Researcher: The target is a putative calmodulin from Parabasalia.

Target sequence: MTSAEDLNLTPEQIAEFREAFNIFDKDGDGRITAKELGTVMRSLGQNPSEAELQDMINEIDLDGNGTIEFDEFLYMMNRQMKEGDTEEEIKDAFRVFDKDGDGKITAAELAHIMKNLGEPLTQEEVDEMIAQADTNKDGIIDYGEFVHLMLTS

Starting minibinder sequence: SNKEYAEYLAEKLKNLIRAGKATFEDAKRILYERFGYISEATQFLLMIAYLVVDNGSGMSDELLLKIMKATVQLAQIEKEEREAAENN

Modeller: Every structure here, and every gain, loss or tie in binding, is computed rather than measured.

Researcher: For binding to the target, is I77F, in the binder's fourth helix, an upgrade or a downgrade?

Modeller: Neither; a predicted sideways move. Isoleucine rests against target I90, and phenylalanine also reaches target K91. But binder Q73 and E81 lose their contacts with target L117 and K91, which may cancel the gain. The starting design remains the baseline.

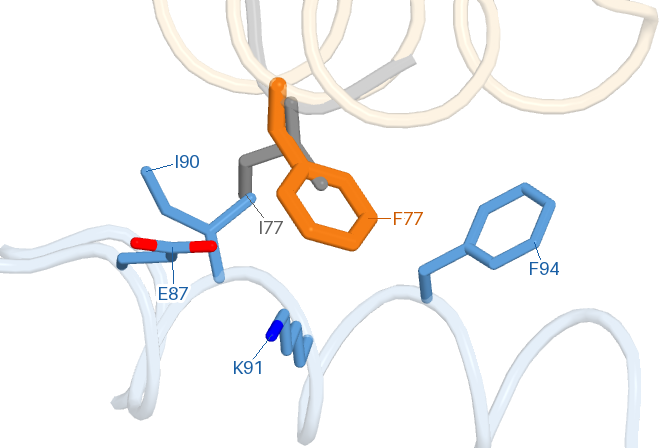
I77F near target E87, I90, K91 and F94, with the old binder overlaid on the new pose, the old side chain gray, the new one orange and target residues blue. In every panel, a dashed line is a polar contact in that particular model; only those that persist from model to model count as bonds in the text.

Researcher: Do Y32R in helix 2 and V52A in helix 3 make this binder stickier?

Modeller: Yes, stickier in the prediction. Position 32 has no lasting target contact either way. Valine 52 only grazes target Q132, whereas alanine settles against it, and the binder shifts. Binder F24 gains target S153, binder E40 comes beside the like-charged target E89, and contacts with target Y143 and F146 are lost. The smaller side chain may allow a closer fit, though neither mutation can be credited alone. Both enter the baseline.

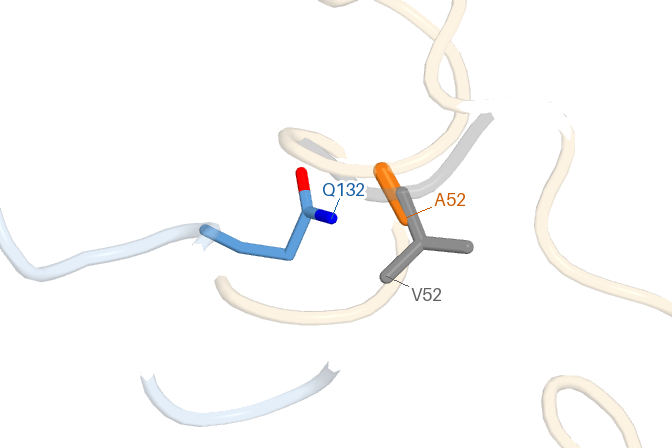
V52A beside target Q132, with the old binder overlaid on the new pose.

Researcher: Estimate whether I48V with N55G, both in helix 3, improves, impairs or maintains binding.

Modeller: Likely impairs, by the prediction. Valine keeps isoleucine's contacts with target M129 and Q132, but glycine gives up asparagine's hydrogen bond to Q132. The binder also moves, and its F44 leaves target M150. The missing bond and glycine's tendency to loosen helices are plausible causes.

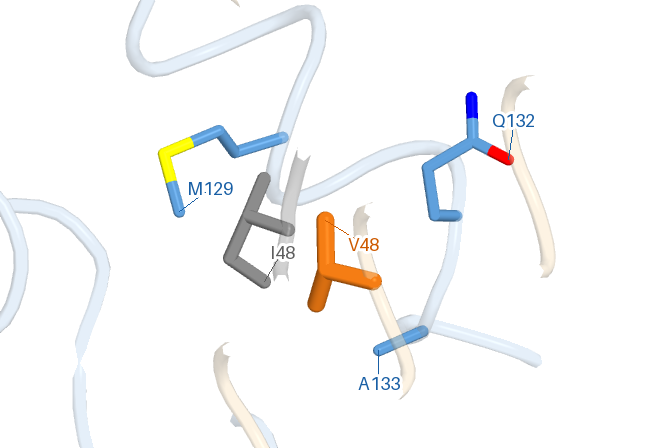
I48V near target M129, Q132 and A133.

Researcher: Does the design with M59L in a loop and L74Y in helix 4 represent an improvement?

Modeller: No, a large predicted regression. Position 59 still touches target E128, and position 74 still touches target L117. The losses lie elsewhere: binder E40 and F44 part from target M150, and binder A41 from target V96. A bulkier tyrosine might disturb the fit, but the local contacts don't explain the drop.

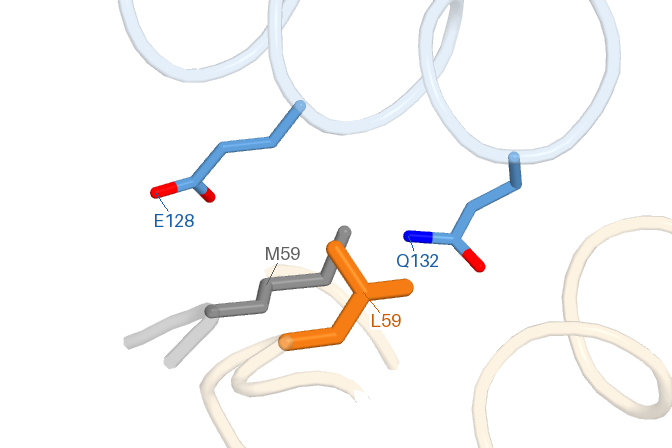
M59L near target E128 and Q132.

Researcher: Do A41P in helix 3 and L74R compromise binding relative to the baseline?

Modeller: Yes, predicted binding suffers severely, and no reliable complex emerges. In the baseline, binder A41 nestles among target A93, V96 and F97, and binder L74 meets target L117. Proline can distort a helix, and arginine brings charge to a hydrophobic contact, so either could be responsible.

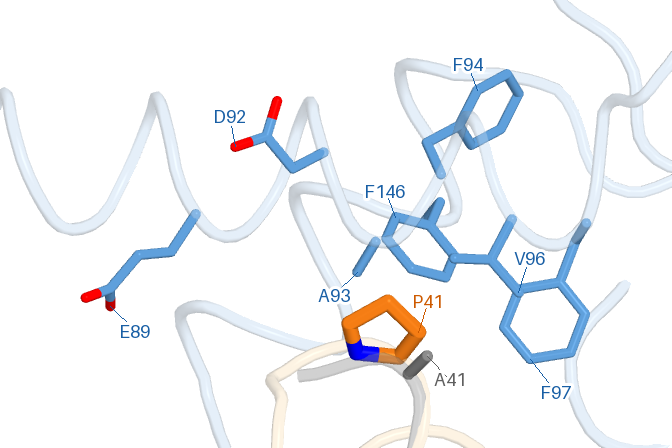
A41P overlaid on the earlier pose, near target A93, F94, V96 and F97.

Researcher: Is N55E together with I67P, in helix 4, an upgrade or a downgrade?

Modeller: A steep predicted downgrade, with the binder's placement left uncertain. The mutations replace the asparagine that hydrogen-bonds to target Q132 and the isoleucine that lies against target M129. Proline lacks the backbone hydrogen a helix needs and may break helix 4, although glutamate could contribute too.

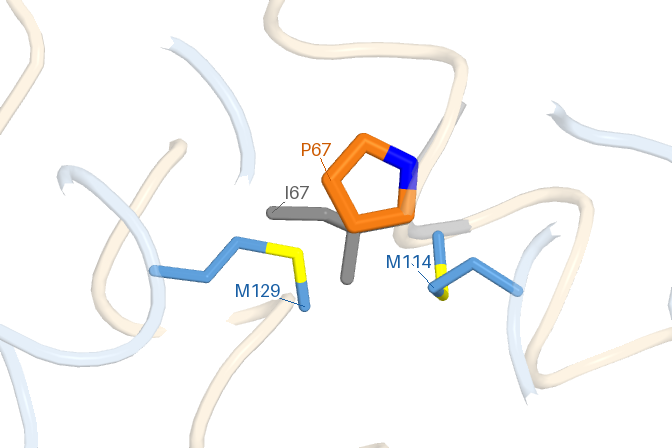
I67P overlaid on the earlier pose, near target M114 and M129.

Researcher: Does E25D, in helix 2, make the binder stickier?

Modeller: No, it is modelled as about equally sticky. Neither residue holds a contact with the target, so shortening the side chain while keeping its charge probably matters little. The baseline keeps E25.

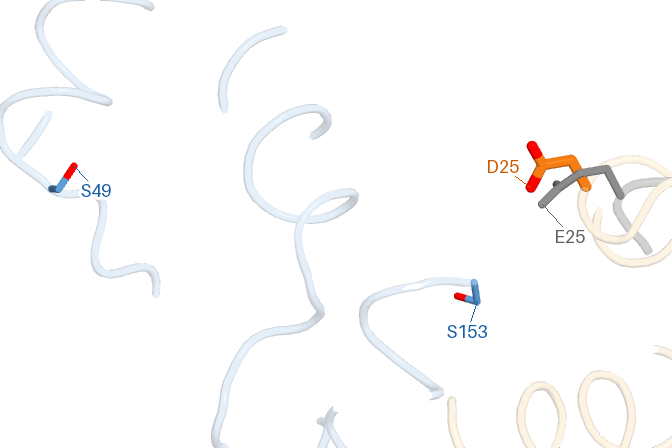
E25D shown with target S49 and S153.

Researcher: Estimate whether I67E with A70L, both in helix 4, improves, impairs or maintains binding.

Modeller: It is expected to impair binding greatly, and there is no dependable pose to inspect. In the baseline, binder I67 covers target M129, and binder A70 fits against target M114 and L117. Glutamate would put a charge on this oily surface, while leucine may overfill a space suited to alanine.

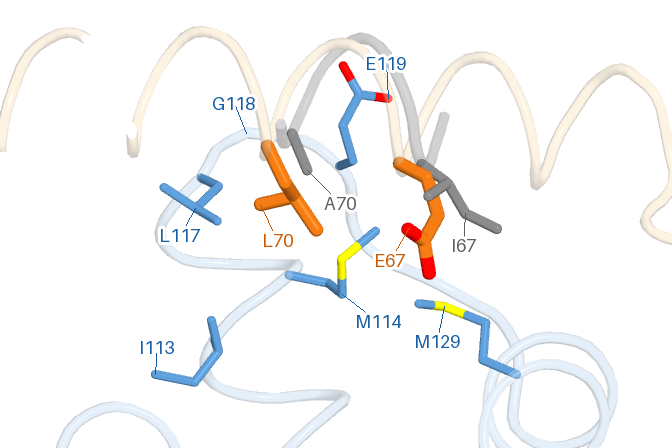
A70L and I67E overlaid on the earlier pose, near target M114, L117 and M129.

Researcher: Does pairing A70F with L74F represent an improvement?

Modeller: No, a major regression in predicted binding, with no convincing placement on the target. Both original residues touch target L117, and the alanine also meets target M114. Two rings a helical turn apart may crowd this patch despite being hydrophobic, though their separate effects are unknown.

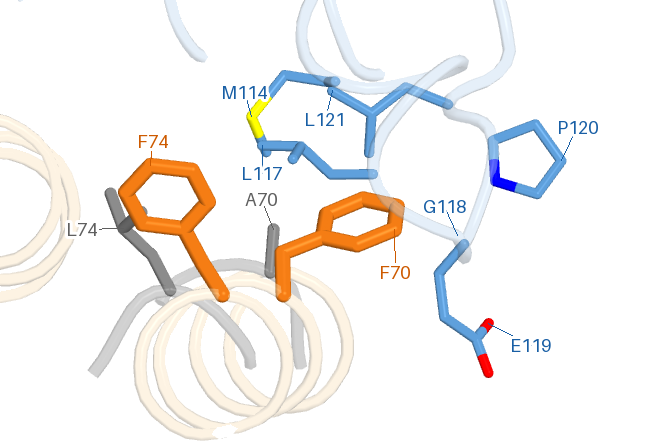
A70F and L74F near target M114, L117, E119 and L121.

Researcher: Does E40Y, in helix 3, compromise binding relative to the baseline?

Modeller: No, it's a predicted improvement. Glutamate touches target E89, I90 and M150, placing its negative charge near that of E89. Tyrosine keeps those neighbours and adds target T86. Relief of the repulsion and broader packing probably both help. Y40 joins R32 and A52 in the baseline.

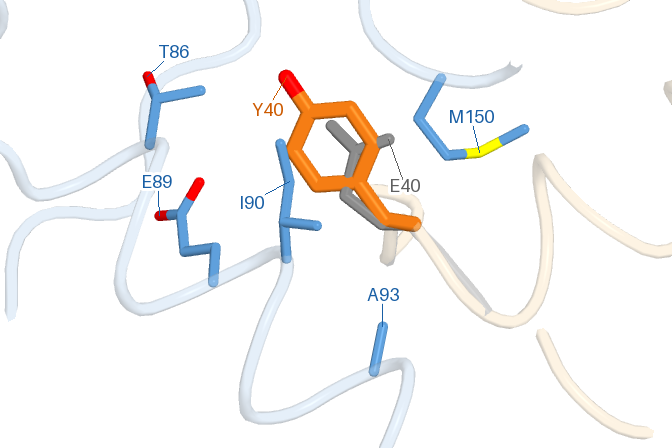
E40Y near target T86, E89, I90 and M150, with the old binder overlaid on the new pose.

Researcher: Is Q73K, in helix 4, an upgrade or a downgrade?

Modeller: Neither; the prediction is a sideways move. Glutamine and lysine both lean on target L117, presumably through their carbon chains, and the new charge forms no salt bridge. The baseline keeps Q73.

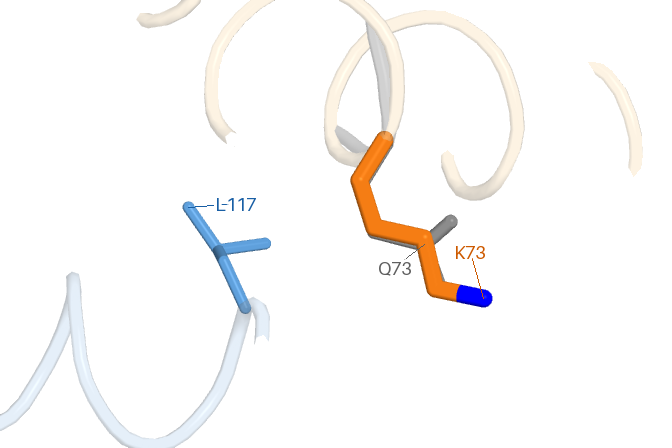
Q73K beside target L117.

Researcher: Does Y40R, with K66N in helix 4, make the binder stickier?

Modeller: No, less sticky as modelled. Arginine forms a salt bridge with target E89 and a hydrogen bond to the backbone of target M150, but lacks tyrosine's contacts with target T86 and I90. Asparagine 66 keeps target E119 while losing lysine's contact with target L121 and salt bridge to target E125. These losses seem to outweigh the new bonds, though the cost can't be divided between the mutations.

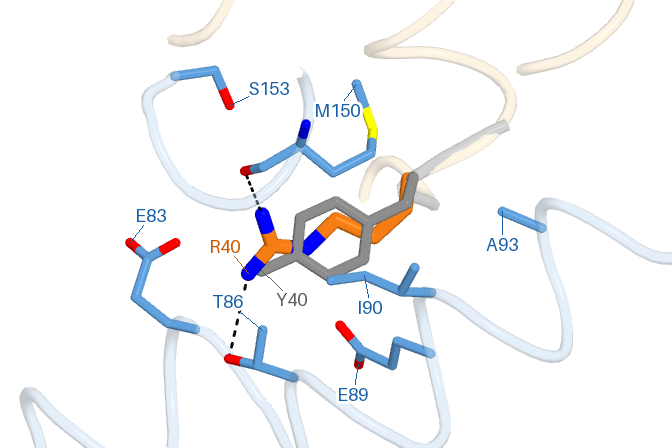
Y40R near target T86, E89, I90 and M150.

Researcher: Estimate whether R32F with Y40I improves, impairs or maintains binding.

Modeller: Likely impairs, according to the prediction. Position 32 still stays off the target. Isoleucine 40 keeps target I90 and gains F146, but gives up T86, E89 and M150; binder M47 also loses target M150. Isoleucine's shorter reach is a reasonable explanation, although an indirect effect of R32F remains possible.

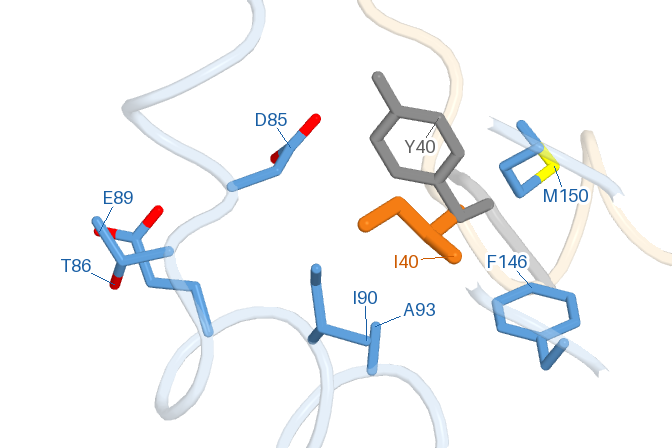
Y40I near target T86, E89, I90, F146 and M150.

Researcher: Does the A52K design represent an improvement in binding?

Modeller: No, a large computed regression. Lysine touches target Q132 as alanine does, but binder N55 loses its hydrogen bond to that residue. Binder L63 gains target M129 and binder K66 bonds to the backbone of target P120, apparently without compensating. A long, charged side chain may disrupt the close fit around target Q132.

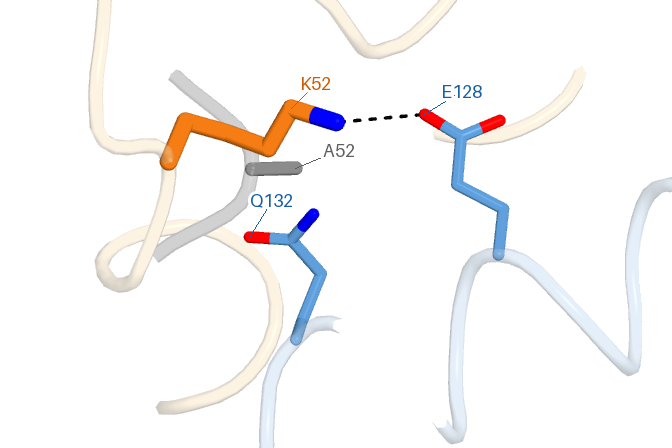
A52K near target E128 and Q132.

Researcher: Do the loop mutation Y37T and A41F compromise binding relative to the baseline?

Modeller: Yes, they are predicted to compromise it. Tyrosine 37 only brushes target E89, and threonine makes no persistent contact. Phenylalanine 41 keeps target F97 and reaches I113, but loses alanine's contacts with A93 and V96. Binder F44 and L45 also come away from target F97, and binder Y40 from target T86. The ring may be propping its neighbours off the surface, though Y37T could share the cost.

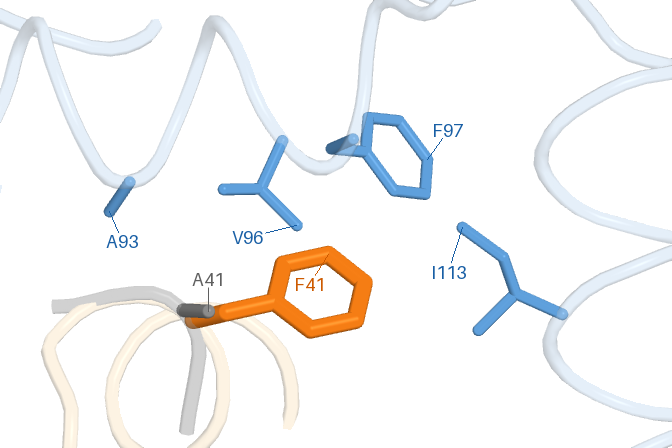
A41F near target A93, V96, F97 and I113.

Researcher: Is A41M, combined with L63K in helix 4, an upgrade or a downgrade?

Modeller: A severe downgrade in the prediction, with no trustworthy bound arrangement. Methionine may be too long for alanine's niche at target A93, V96 and F97. Binder L63 lies along target E125 and E128, where lysine might seem attractive, but any charge benefit fails to rescue this pair.

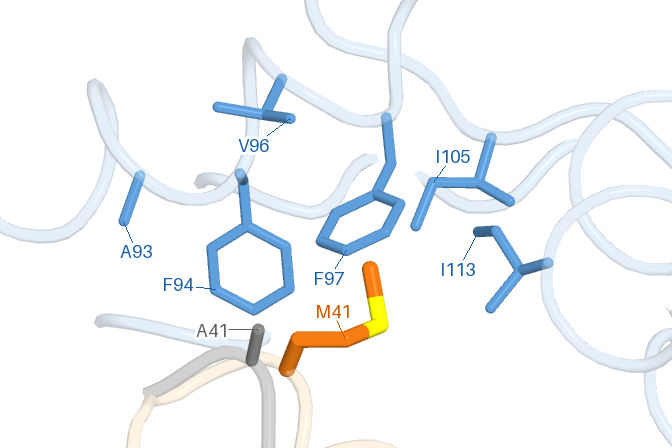
A41M near target A93, V96, F97, I105 and I113.

Researcher: Does Y40F make the binder stickier?

Modeller: No, it is expected to be less sticky. Phenylalanine retains target I90 and M150 but loses T86 and E89. Nearby packing rearranges: binder F44 gains target F94 and I105, while binder A41 loses target V96. Only the hydroxyl is removed, which suggests that tyrosine's polar tip suits the polar edge of this patch. Y40 stays.

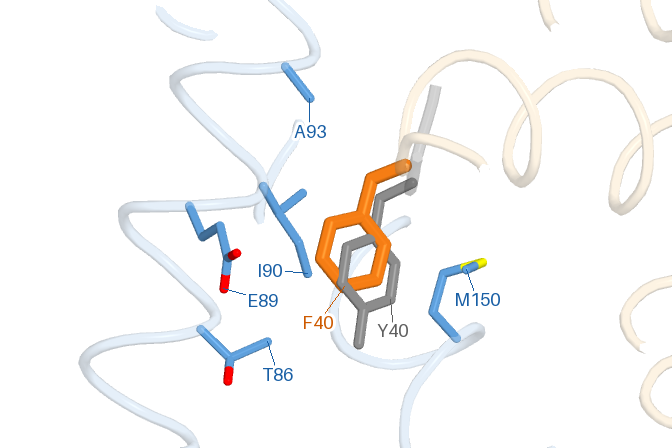
Y40F near target T86, E89, I90 and M150.

Researcher: Which design ranks highest overall?

Modeller: The one carrying Y32R, E40Y and V52A. Its predicted binding is far better than the starting design's, and its interface is modelled with confidence.

Its sequence: SNKEYAEYLAEKLKNLIRAGKATFEDAKRILRERFGYISYATQFLLMIAYLAVDNGSGMSDELLLKIMKATVQLAQIEKEEREAAENN

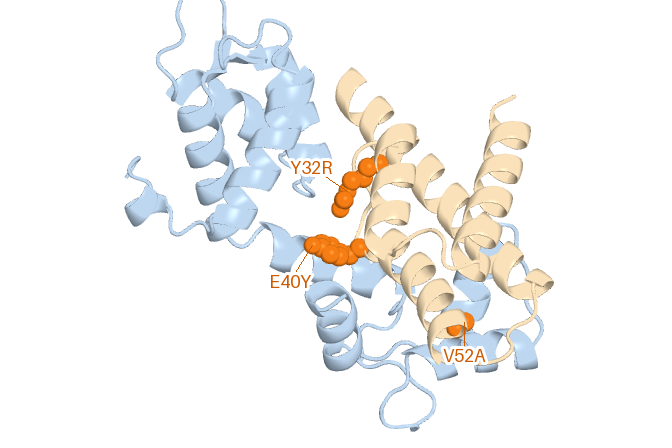
The whole final complex, with the target pale blue, the binder pale orange and the side chains from Y32R, E40Y and V52A as orange spheres.

Researcher: What does this target want from a binder?

Modeller: The predictions favor closely fitted hydrophobic faces on binder helices 3 and 4, with polar contacts at the edges. Position 40 does best with tyrosine, spanning target T86, E89, I90 and M150. Binder F44, L45, M47, I48 and I67 supply nonpolar side chains for the surface around target F97, M129, F146 and M150. Alanine is favored at binder position 52. Paired mutations suggest, less directly, keeping alanine at 41 and 70, leucine at 63 and 74, N55 for its hydrogen bond to target Q132, and K66 for its salt bridge to target E125.

They disfavor a negative charge beside target E89, bulk at the alanine positions, proline in the contacting helices, and charged side chains in place of binder I67 or L74.